Student: A lysine on the target, a DUF3795 domain-containing protein from Eubacteriales, meets both chains of this antibody Fv.

The target is MIKETGYCGNHCEYCFFTDCDGCRSKNPSCSYSNLFDDKKCPNVVCCKNKNINGCWLCDKLSTCDTGFFSSGENDAKAYALYIKKYGIEQYTKRILQLMKKGYDYPKGFKEINAVDKVLGIFECEG

The starting design is VH: EVQLVESGGGLVQPGGSLRLSCAASGFTISTYPIHWVRQAPGKGLEWVAYINLKVDLTSYADSVKGRFTISADTSKNTAYLQMNSLRAEDTAVYYCARYEYKFPGYSYLAYWGQGTLVTVSS VL: DIQMTQSPSSLSASVGDRVTITCRASQSVGKLVAWYQQKPGKAPKLLIYSASNLQSGVPSRFSGSGSGTDFTLTISSLQPEDFATYYCQQDYRIPYTFGQGTKVEIK

Predicted structure:
Amino acid sequence: MIKETGYCGNHCEYCFFTDCDGCRSKNPSCSYSNLFDDKKCPNVVCCKNKNINGCWLCDKLSTCDTGFFSSGENDAKAYALYIKKYGIEQYTKRILQLMKKGYDYPKGFKEINAVDKVLGIFECEG
Amino acid sequence: EVQLVESGGGLVQPGGSLRLSCAASGFTISTYPIHWVRQAPGKGLEWVAYINLKVDLTSYADSVKGRFTISADTSKNTAYLQMNSLRAEDTAVYYCARYEYKFPGYSYLAYWGQGTLVTVSS
Amino acid sequence: DIQMTQSPSSLSASVGDRVTITCRASQSVGKLVAWYQQKPGKAPKLLIYSASNLQSGVPSRFSGSGSGTDFTLTISSLQPEDFATYYCQQDYRIPYTFGQGTKVEIK
Repeated sequence: MIKETGYCGNHCEYCFFTDCDGCRSKNPSCSYSNLFDDKKCPNVVCCKNKNINGCWLCDKLSTCDTGFFSSGENDAKAYALYIKKYGIEQYTKRILQLMKKGYDYPKGFKEINAVDKVLGIFECEG
Repeated sequence: EVQLVESGGGLVQPGGSLRLSCAASGFTISTYPIHWVRQAPGKGLEWVAYINLKVDLTSYADSVKGRFTISADTSKNTAYLQMNSLRAEDTAVYYCARYEYKFPGYSYLAYWGQGTLVTVSS
Repeated sequence: DIQMTQSPSSLSASVGDRVTITCRASQSVGKLVAWYQQKPGKAPKLLIYSASNLQSGVPSRFSGSGSGTDFTLTISSLQPEDFATYYCQQDYRIPYTFGQGTKVEIK
């Protein structure tokens, strides 16, 4: 089964971790959830508590610092902002276009560690 | 155990063609990208190309773009580098290599084959 | 493309010496630099990934540091088996370019 975009905005099918099923699967897993003390992704918990299908549907997204949106892990927040503005289909297409230009998704974007820069690349890179 | 074995190297004239193979074991090439890196005699390492089957993507260094084509046969767990319009500067030992991925997001070329020599000479 | 410039191109050292090799990227690559050791007739062997992380099985005398554009590989006490050529590589963006190499020779 093709993995879907996670609640936080990371596209699990294109993630470089190969040993997890994604946070939307029948047996949810995410290698990045190991960053959290209880190994539960706060972004998933928040979305489920609000009964929304992703952080891009949250009215507080722009100021959110929950889980992966904290200052140390901001690439997912740029993805969620992009999805909010352009939709999941455009986001998926854009990932592949950027990878063809030499970007290494998500590794290179995570290394940038700046929401405005990552979003700017997704929106404006030729 | 992860292993990569290159084959198909040899002597070829300028303008000629050659196909290299990278036979993988201990993992499936549908899951991990395969990279080609070459080294001219007495020279440094040069990244050449990769194939990422998860996203159906190939990419090439400018020095080989338009002349080399990377492909894969998942039923044989083997990647290929088709080299056309070969030039003297393509003379090198060709390695295939695979990244390892480690929490919390590290990746690195951990696995290398022993290489196959391609000599382009008239 | 991101150019990786190694310094020095070669050096001579004695067993027990501290050896430092530097690598400079033409633009920021964050911490996405790896270091490799290569002996004649052999494939490269990974030593350090993501600037400072020691690969499993690599002796603790090897260490790496740096971020952005400036990176260093250090061998704290050179051993006979460390005479080899060392390469840095950025893996931030394709193409994943290598430095030109640093040959470490016995004095």

Tutor: That is target Lys107, numbering sequentially along each chain. Every structure and binding outcome here is a computed prediction, not a measurement.

Student: Take light-chain phenylalanine in place of Asp91, which salt-bridges target Lys107, and valine in place of Ile94, which touches target Gly102. Better or worse?

Tutor: Far worse, by prediction. No reliable pose emerges, so blaming the lost charge pair is only a guess.

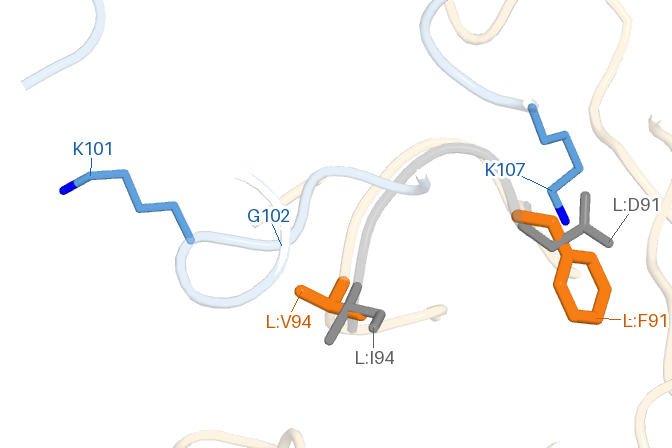
Light-chain Phe91 and Val94 overlaid on the earlier pose near target Gly102 and Lys107, with old side chains gray, new orange and target blue. These views use one predicted model apiece and draw its polar contacts as dashes; a bond that most other predictions lack is treated as absent in the text.

Student: What's the likely effect of tyrosine in place of heavy-chain Gly105, which grazes the target, and phenylalanine in place of light-chain Tyr92, against target Gly108, Glu111 and Ile112?

Tutor: A predicted gain, making this the working design. Light-chain Phe92 keeps those contacts, while heavy-chain Tyr105 meets target Phe16, Tyr32, Lys107 and Lys110, plausibly filling empty space.

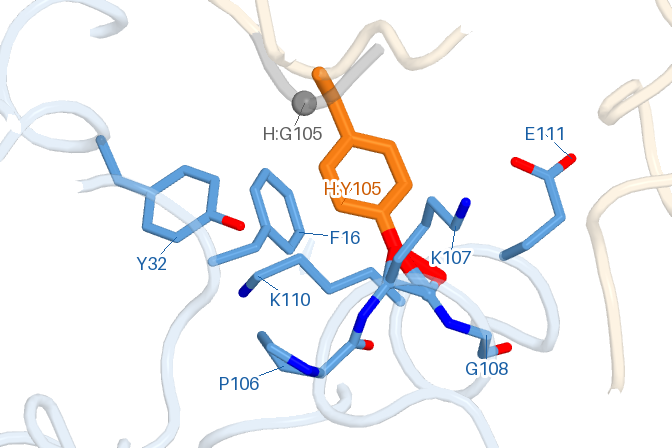
Heavy-chain Tyr105 with target Phe16, Tyr32, Lys107 and Lys110.

Student: What happens with heavy-chain glycine in place of Lys102 and phenylalanine in place of Pro104? Both originals brush target Phe17.

Tutor: Predicted binding deteriorates. The new ring reaches target Tyr32 and Leu35, but losing proline while adding glycine may loosen the loop.

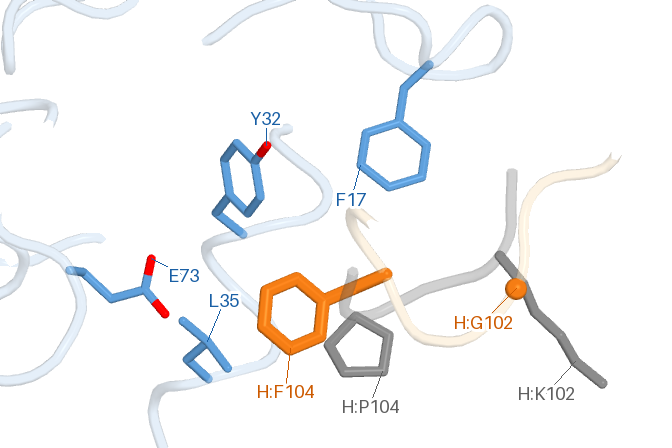
Heavy-chain Gly102 and Phe104 with target Phe17, Tyr32 and Leu35.

Student: Heavy-chain Lys54 hydrogen-bonds target Cys15's backbone; light-chain Leu32 touches target Lys107 and Glu111. Are arginine and tyrosine in their respective places an improvement?

Tutor: No, a large predicted step backward, with no dependable pose to explain it.

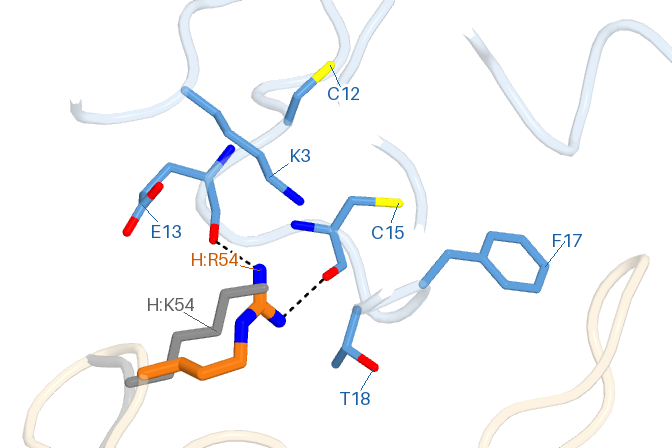
Heavy-chain Arg54 with target Lys3, Glu13 and Cys15.

Student: Would light-chain phenylalanine in place of Leu32 and leucine in place of Phe92, both beside target Glu111, bind better or worse?

Tutor: Much worse, as modelled. The pose is uncertain, though light-chain position 32 may lack room for a ring.

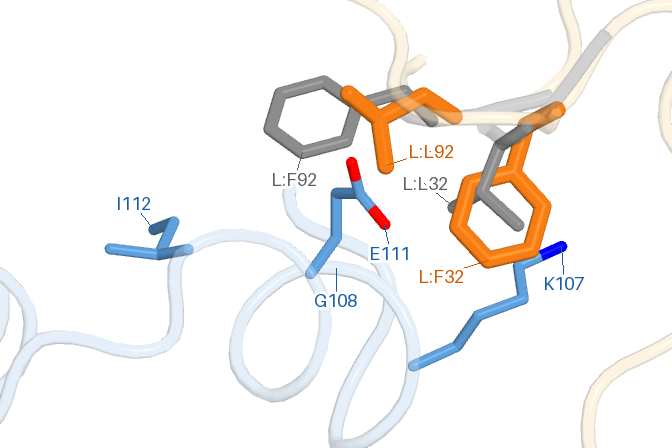
Light-chain Phe32 and Leu92 with target Lys107, Glu111 and Ile112.

Student: What's the likely effect of leucine in place of light-chain Phe92, with heavy-chain isoleucine in place of Thr31 and proline in place of Tyr32? Both heavy-chain originals contact target Thr18.

Tutor: A large predicted loss. Isoleucine still touches target Thr18, but proline drops tyrosine's hydrogen bond there, and leucine misses target Glu111 and Ile112. Either loss could matter.

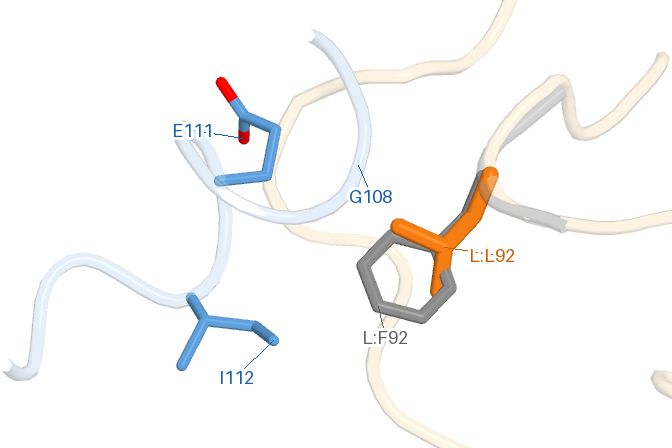
Light-chain Leu92 with target Gly108, Glu111 and Ile112.

Student: What happens with light-chain tyrosines in place of Val29, which skims target Glu111, and Asp91, the partner of target Lys107?

Tutor: Binding is expected to weaken, and the pose changes. The backbone hydrogen bond to target Lys107 survives, but tyrosine cannot pair with its charge, a likely cost.

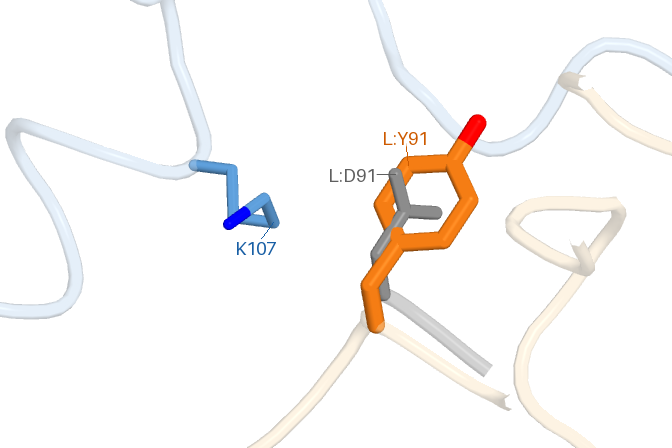
Light-chain Tyr91 with target Lys107, the earlier binder overlaid on the new pose.

Student: Take heavy-chain serine in place of Thr28, which has no steady contact, and tryptophan in place of Tyr105, against target Lys107 and Lys110. Add leucine in place of light-chain Arg93, which contacts target Lys101, Gly102 and Tyr103. An improvement?

Tutor: Yes, a predicted improvement, and the new working design. Leucine keeps only target Tyr103. Tryptophan lies against target Glu73, Lys107 and Lys110 and hydrogen-bonds Glu111. Its broad ring may suit the lysines' hydrocarbon stems, though no swap is isolated.

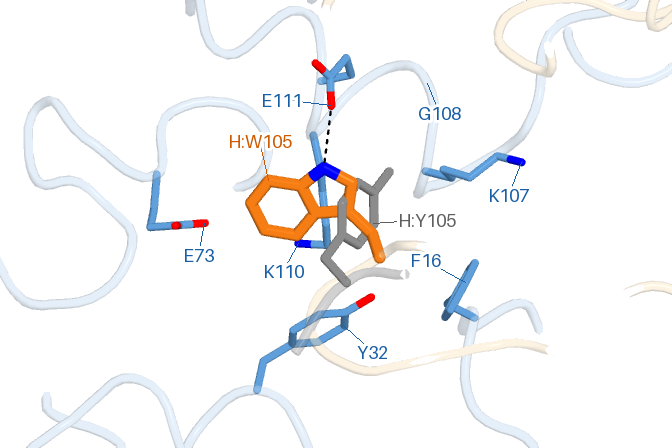
Heavy-chain Trp105 with target Glu73, Lys107, Lys110 and Glu111.

Student: Is binding better or worse with isoleucine in place of heavy-chain Tyr101, on target Phe16, and histidine in place of light-chain Phe92, on target Gly108, Glu111 and Ile112?

Tutor: Predicted to be far worse. Isoleucine adds target Phe17, but histidine retains only Gly108, and heavy-chain contacts with target Tyr32 disappear. A smaller, polar ring may cover target Ile112 poorly.

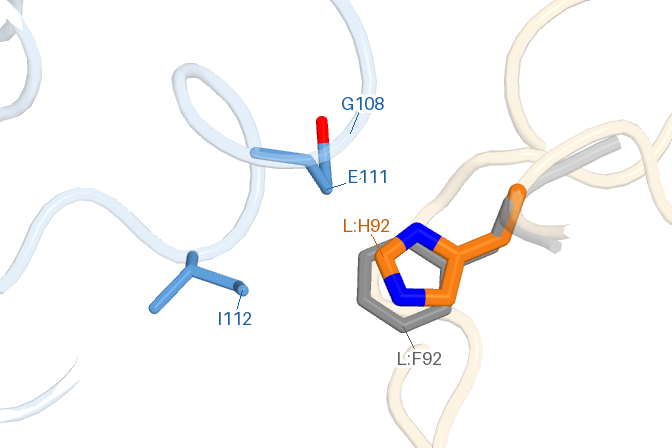
Light-chain His92 with target Gly108, Glu111 and Ile112.

Student: Heavy-chain Pro104's backbone now hydrogen-bonds target Tyr32. What's the likely effect of phenylalanine there, with glycine in place of heavy-chain Trp105 and arginine in place of light-chain Leu93?

Tutor: A computed loss. Arginine regains target Lys101's backbone and phenylalanine touches target Leu35, probably too little to replace that hydrogen bond and tryptophan's packing.

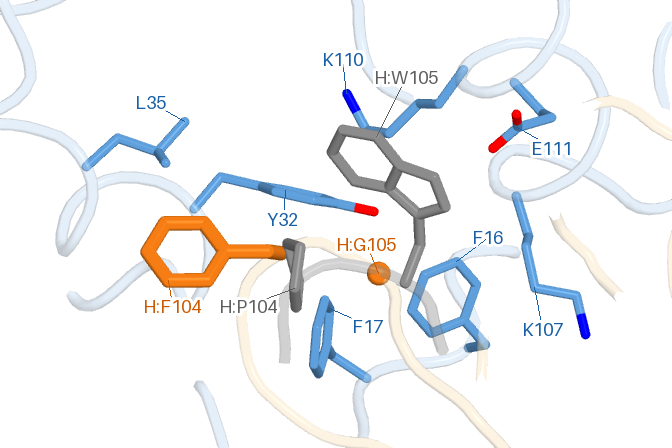
Heavy-chain Phe104 and Gly105 with target Tyr32, Leu35 and Lys107.

Student: What happens with that same arginine swap, plus heavy-chain glycine in place of Pro104 and arginine in place of Tyr106, which grazes target Phe16?

Tutor: Modelled binding deteriorates sharply. Light-chain Arg93 salt-bridges target Glu73 in a shifted pose, but heavy-chain contacts with target Tyr32, Lys107 and Glu111 are lost, perhaps through a slacker loop.

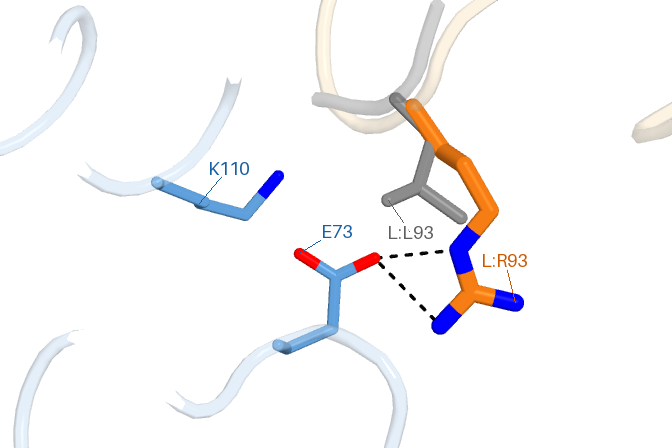
Light-chain Arg93 with target Glu73 and Lys110, the earlier binder overlaid on the new pose.

Student: Heavy-chain Val55 touches target Tyr14, Leu96 and Met99; heavy-chain Phe103 touches target Phe17, Ser31, Tyr32, Asn34 and Leu35. Are methionine and valine in their respective places an improvement?

Tutor: No, a predicted step backward. Methionine keeps the same partners, but valine reaches only target Phe17, suggesting that patch needs a larger side chain.

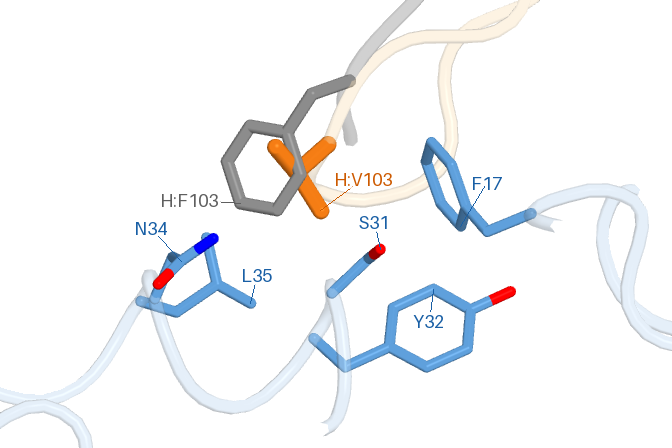
Heavy-chain Val103 with target Phe17, Tyr32 and Leu35.

Student: Would a mutant with heavy-chain histidine in place of Thr31, on target Thr18, and tyrosine in place of Trp105, on the target lysines, bind better or worse?

Tutor: Worse, by prediction. Histidine keeps target Thr18. Tyrosine hydrogen-bonds target Glu111 but misses Glu73 and Lys107, so ring area may matter.

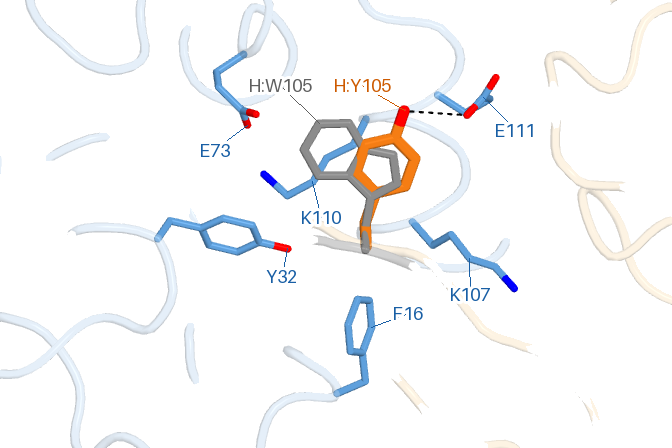
Heavy-chain Tyr105 with target Glu73, Lys107 and Glu111.

Student: What's the likely effect of tyrosine in place of heavy-chain Phe103, by target Leu35, with light-chain glutamine in place of salt-bridging Asp91 and phenylalanine in place of Leu93, on target Tyr103?

Tutor: A loss is expected. Tyrosine hydrogen-bonds the target backbone at Asn34 and Leu35 but packs less widely, while phenylalanine adds target Lys101 and Gly102. Target Lys107 loses its salt bridge and tryptophan contact, possibly outweighing those additions.

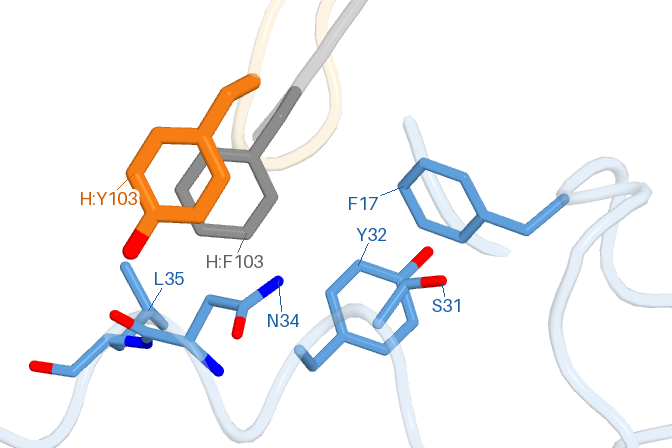
Heavy-chain Tyr103 with target Phe17, Asn34 and Leu35.

Student: What happens with alanine in place of heavy-chain Tyr101, on target Phe16, and arginine in place of light-chain Leu32, on target Lys107 and Glu111?

Tutor: Predicted binding falls steeply. Both keep their partners, and arginine salt-bridges target Glu111, but heavy-chain Pro104 and Trp105 lose their hydrogen bonds. Arginine may crowd the site, or alanine may undersupport the loop.

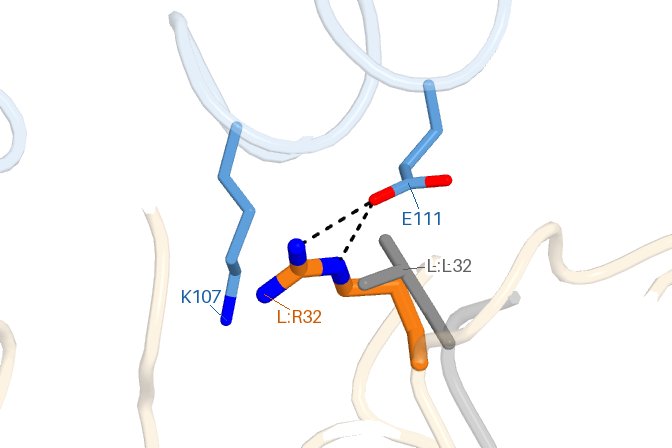
Light-chain Arg32 with target Lys107 and Glu111.

Student: Which design comes out best, and what does this target want?

Tutor: The working design, carrying heavy-chain Ser28 and Trp105 and light-chain Phe92 and Leu93, is predicted to bind far better than the start: VH: EVQLVESGGGLVQPGGSLRLSCAASGFSISTYPIHWVRQAPGKGLEWVAYINLKVDLTSYADSVKGRFTISADTSKNTAYLQMNSLRAEDTAVYYCARYEYKFPWYSYLAYWGQGTLVTVSS VL: DIQMTQSPSSLSASVGDRVTITCRASQSVGKLVAWYQQKPGKAPKLLIYSASNLQSGVPSRFSGSGSGTDFTLTISSLQPEDFATYYCQQDFLIPYTFGQGTKVEIK

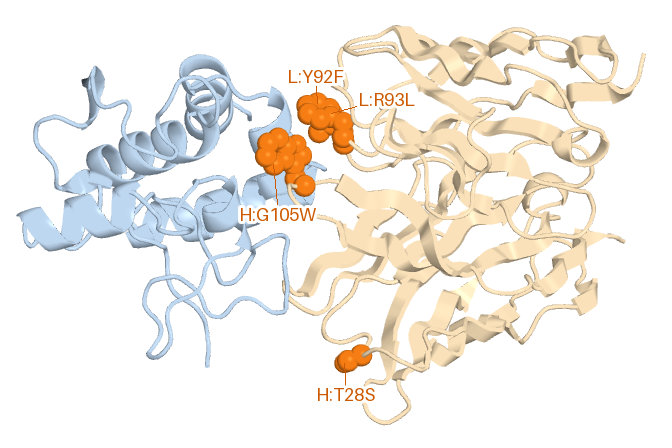
The final complex, target pale blue and binder pale orange, with side chains changed from the start as orange spheres.

Tutor: Because swaps come in groups, individual preferences are inferences. The predictions favor surrounding target Lys107 with a negative charge at light-chain Asp91, an aliphatic side chain at light-chain Leu32 and a broad ring at heavy-chain Trp105. They also favor aromatics at light-chain 92, against target Ile112, and at heavy-chain 101 and 103, against target Phe16 and the patch around Leu35, with rigid proline at heavy-chain 104. They disfavor neutralizing that aspartate, enlarging light-chain Leu32, shrinking those rings or replacing the proline, even when new contacts appear.